Reshaping a minibinder against a bacterial hydrolase

Our target is a hydrolase from Betaproteobacteria, with this sequence: MSTALPPLPAADETARPAASSFYRAPLWLPTSHAQTIVPALFARRPDVAYRRERWDTPDGDFIDVDWLAPPAGAAPGPLAPLAVLFHGLEGSSDSHYARVLMAAARARGWHGVVPHFRSCGGEMNRMPRFYHLADSAEVDWILRRLAKSHRGPLVVVGVSLGGNVLLRWLGERRGDTSIVATAAAVSTPIDVHAGGRALSQGFSMVYTRSFLKTLKWKALVKLEQYPGLFDKQALLAARTMHDFDDIVTAPLHGFADANDYWTQATTRPLLAAIDVPTLILNARNDPFLPASALPGPREVSRAVVLDQPEHGGHAGFMTGPFPGRIDWLPARVFEFCSRFTDHG

We start from this minibinder: DDDEEELEELRDFLAQLAKGFANFRKRYKDRIKDDDLFDEKDEFFKRFGIGVDYDDVLDDDDGDESDEEVKDDLKRLRKGFKRLRDILDF

Predicted complex (target, then binder):
């Protein structure tokens, strides 16, 4: 029976999702790129208010953490779940998926928090480093700090890059993950080599060019703070994520080169070790990762539920008439997670 | 050819987007008739040979959003369009 530990949905192909979990793209939004770009740029976003807090990191740096402001007149109780969101590459608490997930947490009477990875909160970080796909150590100290200050269950969601570091933490820390009640990883790269190749081809270069615009600007600022940190001429010439990771990310974070970084960041081998109830949600038409690179049911532990709809793009899952809404994504994620937050 | 395939994908994407803007304009026509956003995007789409036959935009229900919600939508559409142009390097 699929309800054992933590309720044990079967890890094999025999589990059947509830009818409410089916995703269907709007008729006006038929292609993978449209399903990716339109939600990010045009989808209706709920208003959420945050209160910002700055945390000093152990290495003398800082991150900014946005706490979901409670609804007027009704703060969640101290035992209510805390929804924690790890954002994607160059994302923030303002990202389309962040706003809808936080609004959904608020509607459930939950607390919410969006910790920003280094440099993503609006102010450049202090130390000669950024953030990366393999930084489960950053996730670890954030989650342990949250667990010390919050008495209710932690519901941890990661999107794209944020999902990858979350899956790494869950797999690497097997047996020492009890501070997290449940998790979801949305549109996670999983196979970073396959994702990197996908982003360097054809129309998908629009995504790479968009990422590089802000990443190069940040790298130039960091180079002013630390002259000689990396090769400026190589940085300016970079055209792919592989170029950028080879010049900036890998050397700053102790990887031999971009290929080493991508190999170490790949989470597919870790999925069988996960012992926290975890939803892994990937659209099969996500232009950031080919469907052939997605894990099968025999590659994950019994704690993991795979949901791989035919459509949804990259962190899109749009519904409704133009300009669209993002209702299905938070509903799917928190319907799963709420099964593991029972405490009356 | 990769260049031809990329251009075809771009045109397909822009055609879908143009239809979405046209549907929104038709749905809220009385509340947005003087907004230059739609002229700016029509000029942009025209560069790619994309036009929308407004008679073919038939999935039009009466808009039930408040005036403030429509204003918020317009602000977001304008911001998103500016970012789209930046992403596509125009």
């Amino acid at each position: 029976m699929s309800t054992a530990l933590p309720p044990l949905p079967a890890a094999d192909e025999t589990a059947r999702p509830a009818a409410s979990s089916f995703y269907r793209a709007p008729l006006w939004l038929p292609t993978s790129h449209a399903q990716t770009i339109v939600p990010a740029l045009f989808a209706r976003r709920p208003d959420v208010a945050y209160r910002r807090e700055r945390w000093d990191t152990p290495d003398g740096d800082f991150i900014d953490v946005d706490w979901l402001a409670p609804p007027a007149g009704a703060a969640p109780g101290p035992l209510a779940p805390l929804a924690v969101l790890f954002h994607g590459l160059e994302g923030s608490s303002d990202s389309h998926y962040a706003r809808v997930l936080m609004a959904a947490a608020r509607a459930r009477g939950w607390h919410g928090v969006v910790p920003h990875f280094r440099s993503c909160g609006g102010e450049m970080n202090r130390m000669p480093r950024f953030y990366h796909l393999a930084d489960s150590a950053e996730v670890d100290w954030i989650l342990r700090r949250l667990a010390k200050s919050h008495r209710g269950p932690l519901v941890v969601v990661g999107v794209s890059l944020g999902g990858n570091v979350l899956l790494r933490w869950l797999g690497e820390r097997r047996g020492d993950t009890s501070i997290v009640a449940t998790a979801a990883a949305v549109s996670t790269p999983i196979d970073v080599h396959a994702g990197g190749r996908a982003l360097s081809q054809g129309f998908s270069m629009v995504y790479t060019r968009s990422f590089l615009k802000t990443l190069k600007w940040k790298a130039l600022v960091k180079l002013e703070q630390y002259p000689g940190l990396f090769d400026k001429q190589a940085l300016l010439a970079a055209r792919t994520m592989h170029d950028f990771d080879d010049i900036v990310t890998a050397p700053l974070h102790g990887f031999a080169d971009a290929n080493d970084y991508w190999t170490q960041a790949t989470t597919r081998p870790l999925l069988a070790a996960i012992d926290v109830p975890t939803l892994i949600l990937n659209a099969r038409n996500d232009p950031f990762l080919p469907a052939s690179a997605l894990p099968g049911p025999r590659e994950v532990s019994r704690a993991v539920v795979l949901d791989q709809p035919e459509h949804g793009g990259h962190a899109g899952f749009m519904t409704g008439p133009f300009p669209g809404r993002i209702d299905w994504l938070p509903a799917r994620v928190f319907e799963f997670c709420s099964r593991f937050t029972d405490h009356g | 050819d990769d260049d031809e395939e990329e251009l075809e994908e771009l045109r397909d994407f822009l055609a879908q987007l143009a239809k979405g803007f046209a549907n929104f304009r038709k749905r809220y026509k009385d509340r947005i008739k003087d907004d230059d956003l739609f002229d700016e995007k029509d000029e942009f789409f025209k560069r790619f040979g994309i036009g929308v036959d407004y008679d073919d935009v038939l999935d039009d229900d009466d808009g039930d959003e408040s005036d403030e919600e429509v204003k918020d939508d317009l602000k977001r559409l304008r911001k998103g369009f500016k970012r789209l142009r930046d992403i596509l390097d125009f």

Every structure and binding effect here is inferred by computation rather than measured.

We begin with F13L+F90L. The binder's F13, in helix 1, rests against target A34 and I37, while its terminal F90 has no lasting contact. Modeling suggests that the binder gains affinity, so we keep both substitutions. L13 touches only target A34. Binder L17 trades target F322 for V38, and binder L88 reaches target F203 as binder E6 leaves it. The smaller leucine may let the helices settle differently, but we cannot credit either substitution alone.

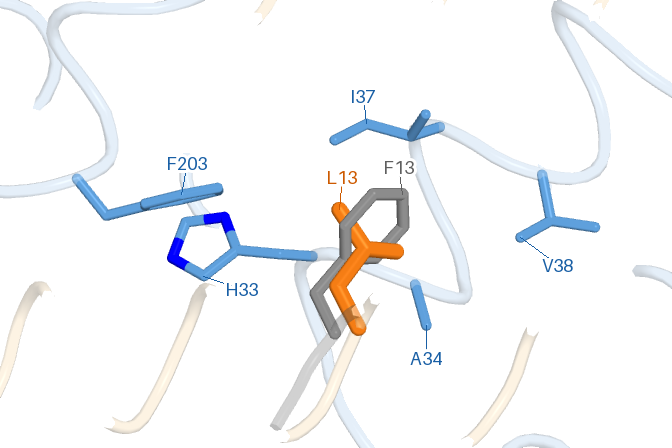
F13L beside target A34, I37 and V38, with the old side chain gray, the new one orange and target residues blue. Dashes in these pictures mark polar contacts in a single prediction; the description keeps to bonds found in a majority of the models.

Next comes E6Q+E69R+F81M. In helix 1, E6 touches target G202; in helix 3, E69 has no regular partner and F81 grazes target F42. This variant is predicted to bind about as well as the best design so far, and we leave it behind. Q6 adds target F203 while binder L10 loses it, M81 settles on target F42, and R69 approaches the similarly charged target R44. Gains and losses may cancel.

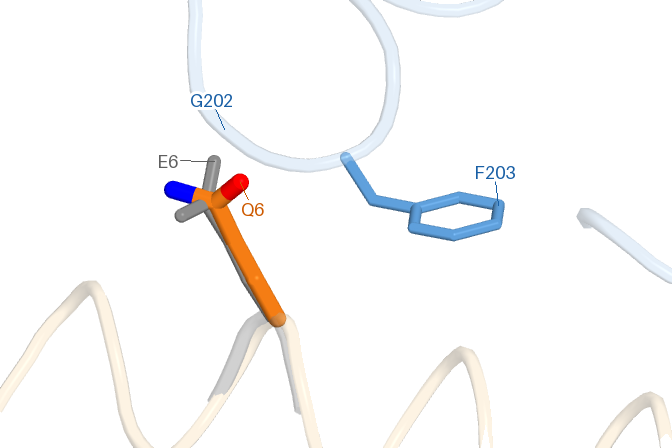
E6Q near target G202 and F203.

Now take E6L alone, replacing that glutamate beside target G202 with a hydrophobic side chain. Predicted affinity decreases, so E6 stays. L6 touches both G202 and F203 of the target, so an added contact need not help. Perhaps this position near the helix's start is exposed enough to prefer a polar residue.

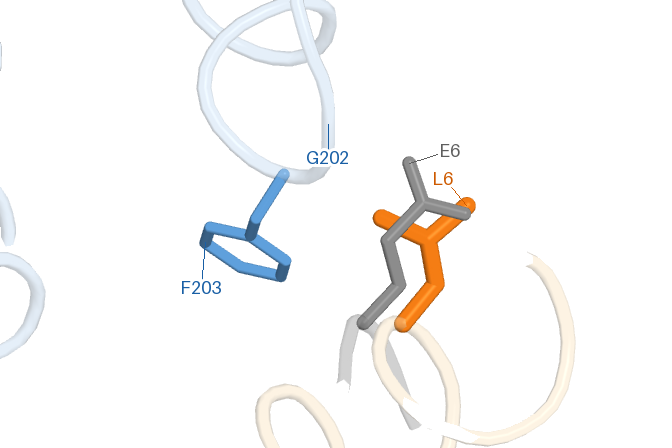
E6L near target G202 and F203.

Consider L17N+R27L+F81M. In helix 1, L17 lies against target V38 and F42, while R27 touches target P321 and hydrogen bonds to the backbone of target F322. Binder F81 skims target F42. Put simply, this binder is expected to stick far less tightly, and we discard it. It cannot be placed reliably on the target, so we have no new contacts to read. A polar asparagine in a hydrophobic patch and the loss of arginine's hydrogen bond are both plausible causes.

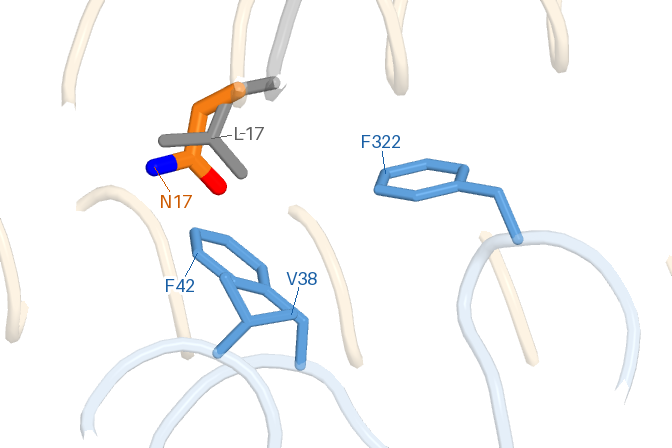
L17N among target V38, F42 and F322.

With E6K, we reverse the charge next to target G202. Predicted binding is essentially unchanged, and we retain the glutamate. K6 touches the same glycine. Since glutamate, glutamine and lysine all seem acceptable and leucine does not, polarity may matter more here than charge.

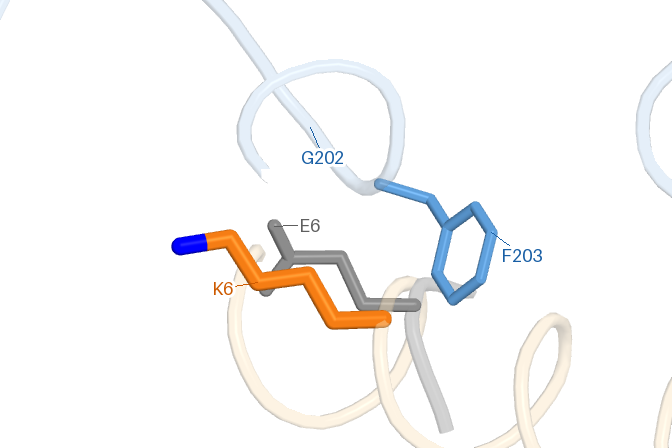
E6K near target G202 and F203.

L13D puts an acid in place of the leucine resting on target A34. Modeling suggests that the binder loses affinity, so leucine remains. D13 keeps that contact and hydrogen bonds to target T31, but binder Q16 loses its own bond to that threonine. Target F203 also exchanges binder E9 for E6. One hydrogen bond probably cannot repay the cost of stripping water from a carboxylate in these hydrophobic surroundings.

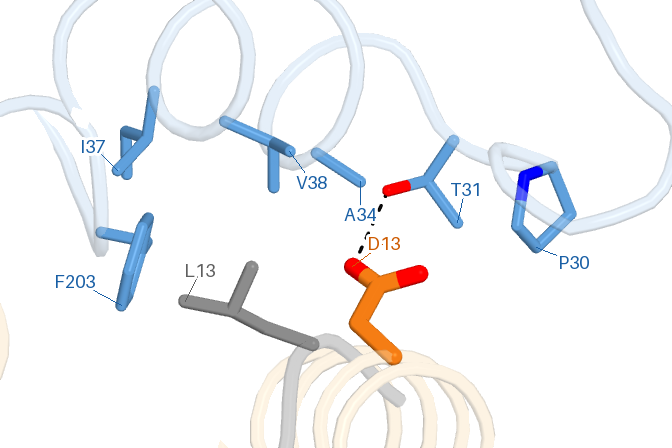
L13D beside target T31, A34 and I37.

L10F enlarges a helix 1 leucine that sits against target F203. Built from the best design so far, this variant is the weaker binder in the prediction, and we drop it. F10 only brushes target F203, although binder E6 gains that residue and binder L77 gains target P323. The rigid ring may fit this spot less well than leucine does.

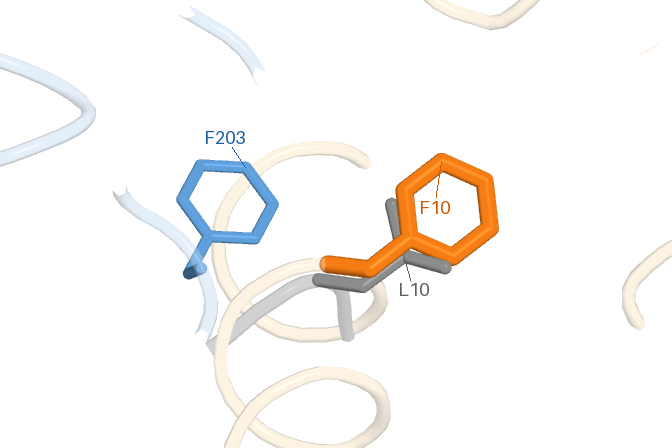
L10F next to target F203.

Farther along helix 1, Q16T shortens a glutamine that touches target P30 and hydrogen bonds to target T31. Computed affinity increases, and we carry T16 forward. The threonine gives up both contacts and lies against target W28. Its methyl group may suit the tryptophan ring, and a short side chain has less freedom to lose on binding.

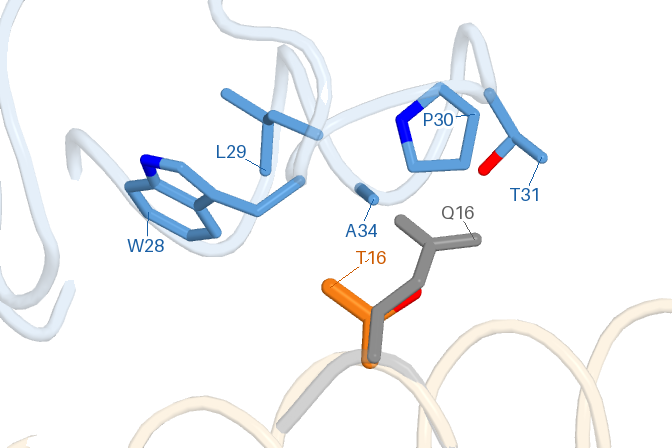
Q16T beside target W28, P30 and T31.

Over in helix 3, L77K replaces a leucine that contacts target F42 and F322. In the model, this makes the binder stick far less tightly, so we set it aside. K77 touches target F322 and P323 but leaves F42. Binder F24 also loses target P323, and binder D73 no longer rests against target R44. The likely problem is a charge placed where two aromatic rings favor a hydrophobic partner.

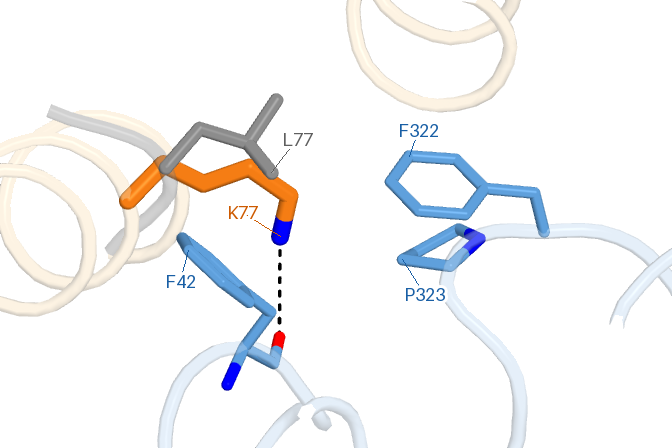
L77K among target F42, F322 and P323.

L10A+F21W+F24W redistributes bulk along helix 1. Beforehand, L10 meets target F203, F21 meets target F42 and F322, and F24 meets target F322 and P323. Binding is predicted to deteriorate, and none of these is kept. A10 scarcely reaches target F203, W21 merely grazes target F322, and W24 holds that ring but loses the proline. Elsewhere, binder E6 gains a salt bridge to target R209, while binder D86 loses one to target K213. Alanine may be too small and the tryptophans too large, though their effects are entangled.

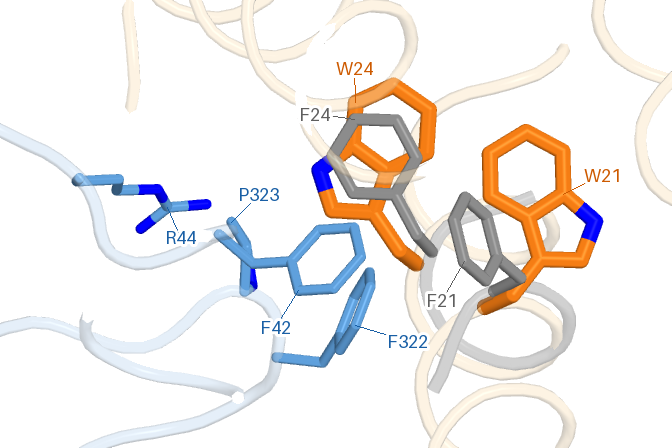
F21W and F24W near target F42, F322 and P323.

G63E gives a side chain to a loop glycine that has no persistent target contact. Modeling suggests that the binder retains its affinity, and we stay with glycine. E63 finds no steady partner either, presumably because it faces solvent.

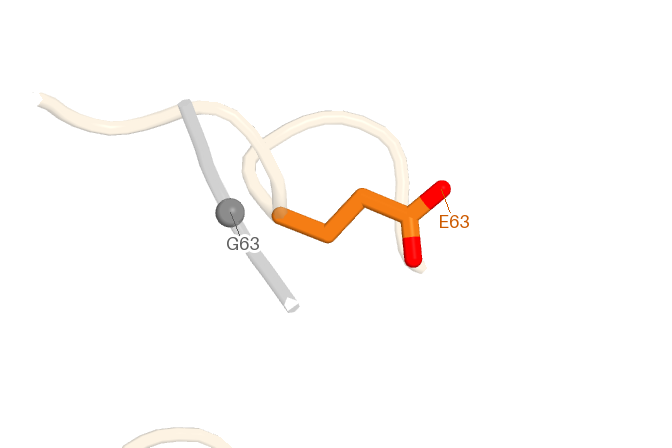
G63E, with no target residue close enough to be drawn.

L10F+G20R revisits the leucine on target F203 and replaces a helix 1 glycine that just reaches target F322. This variant is predicted to be a much weaker binder than the best design so far, and we discard it. Here F10 does rest on target F203, and R20 contacts target W28 and F322. Again binder E6 pairs with target R209, and binder D86 loses target K213. Arginine may crowd the aromatic surface, but L10F was already unfavorable in an earlier background, and we have not seen G20R alone.

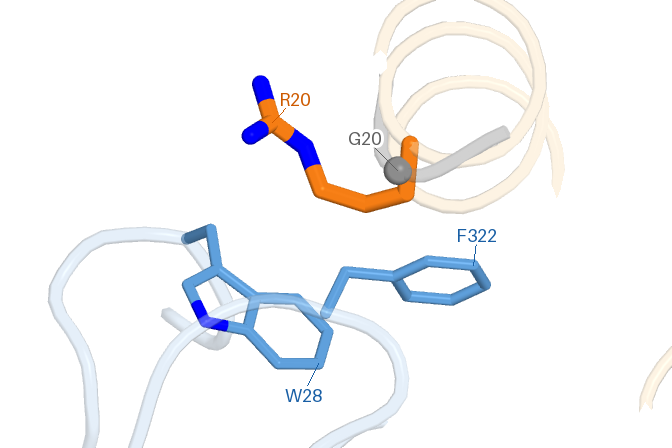
G20R beside target W28 and F322.

In helix 2, K41A trims a lysine with no stable target contact. Predicted affinity increases, so A41 joins the design. It makes no steady contact either. Elsewhere, binder E65 gains a salt bridge to target R325, while binder R76 loses its hydrogen bond to the backbone of target F42 and its packing against target A43. These contacts do not clearly explain the gain.

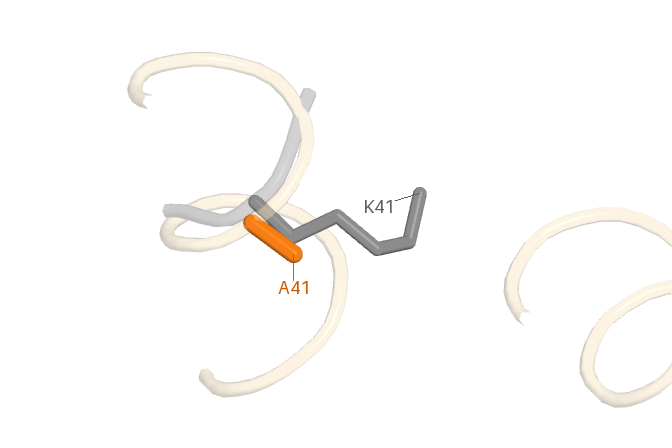
K41A, with no target residue within drawing range.

I87L changes the branching of a helix 3 residue lying against target L41. Put simply, the binder is expected to stick much as before, and we keep isoleucine. L87 moves to target I37 and V206, and the bridge from binder E65 to target R325 disappears. One hydrophobic contact seems about as useful as another here.

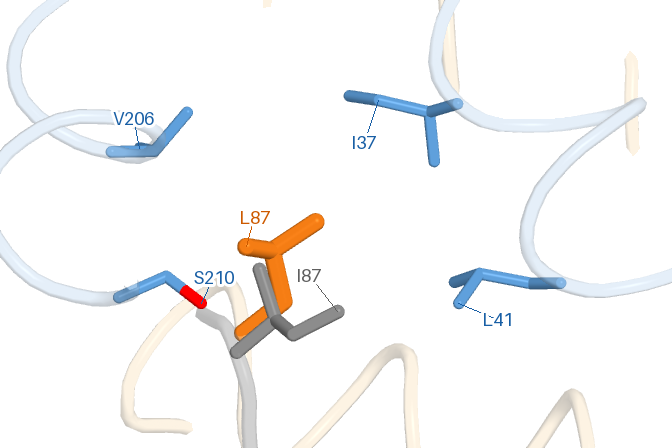
I87L among target I37, L41 and V206.

Now consider F24Y+E65V+L77I. F24 touches target F322 and P323, the loop residue E65 pairs with target R325, and L77 touches target F42 and F322. Binding is predicted to improve, and we adopt all three. Y24 and I77 preserve their predecessors' contacts, while V65 only skims target R44 and R325. Binder D62 gains a salt bridge to target R44, binder R76 recovers its hydrogen bond to the backbone of target F42, and binder T16 adds target L29. The conservative substitutions may protect the packing while the loop rearranges, but no single one can claim the gain.

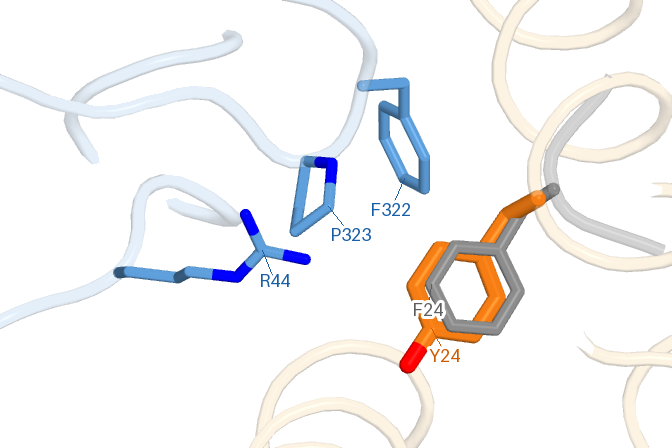
F24Y near target R44, F322 and P323.

D61E lengthens an acidic loop residue that lightly touches target P321. Modeling suggests that affinity holds steady, so D61 stays. E61 makes the same glancing contact, and the extra length apparently offers nothing.

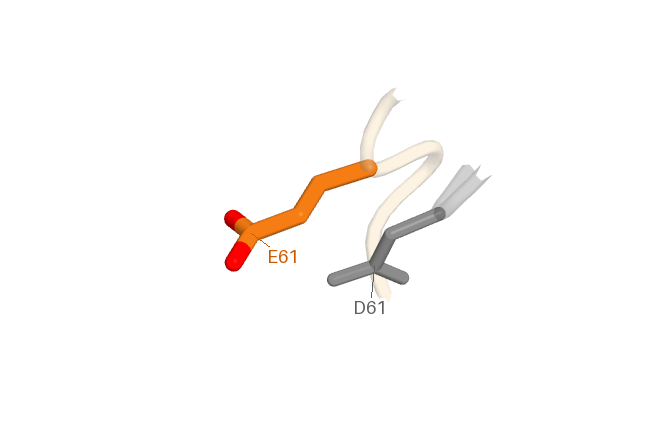
D61E, with no target residue near enough to be shown.

The best design overall therefore carries F13L+Q16T+F24Y+K41A+E65V+L77I+F90L. It is predicted to bind far better than the start, with a confidently modeled interface. Here is its sequence: DDDEEELEELRDLLATLAKGFANYRKRYKDRIKDDDLFDEADEFFKRFGIGVDYDDVLDDDDGDVSDEEVKDDLKRIRKGFKRLRDILDL

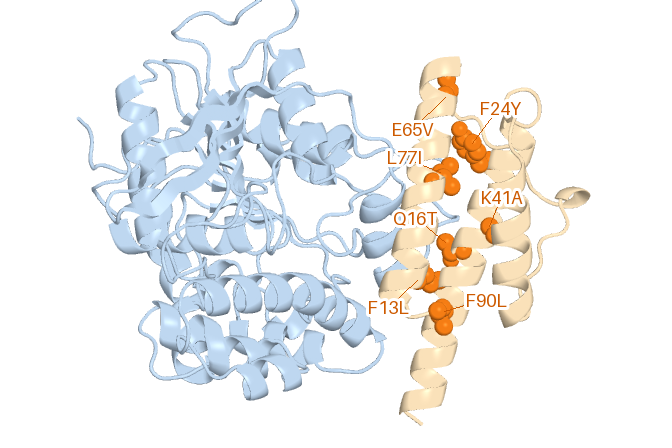
The whole final complex, with the target pale blue, the binder pale orange and the side chains that differ from the start as orange spheres.

So what does this target want? The predictions favor a closely fitted hydrophobic face on helices 1 and 3. Binder L17, F21, Y24 and I77 cover the target patch formed by V38, F42, F322 and P323, with leucine or isoleucine suiting position 77 and phenylalanine or tyrosine suiting position 24. Binder leucines 10, 13 and 88 gather at target F203, binder L84 and I87 meet target L41, and a compact threonine at 16 lies against target W28 and L29.

Around that face, the predictions favor complementary polar groups: binder D62 with target R44 and R325, binder D73 with target R44, binder D86 with target K213, and binder R76 with the backbone of target F42 and A43. These were never substituted, so their value is inferred from the modeled contacts. Binder position 6 seems to prefer a polar residue, whatever its charge, and alanine is favored over lysine at binder position 41 for reasons that remain unclear.

The predictions disfavor charge within the hydrophobic face, such as aspartate at 13 or lysine at 77, and they disfavor phenylalanine at 10. Asparagine at 17, arginine at 20 and tryptophans at 21 and 24 also look risky, although we have seen them only alongside other substitutions.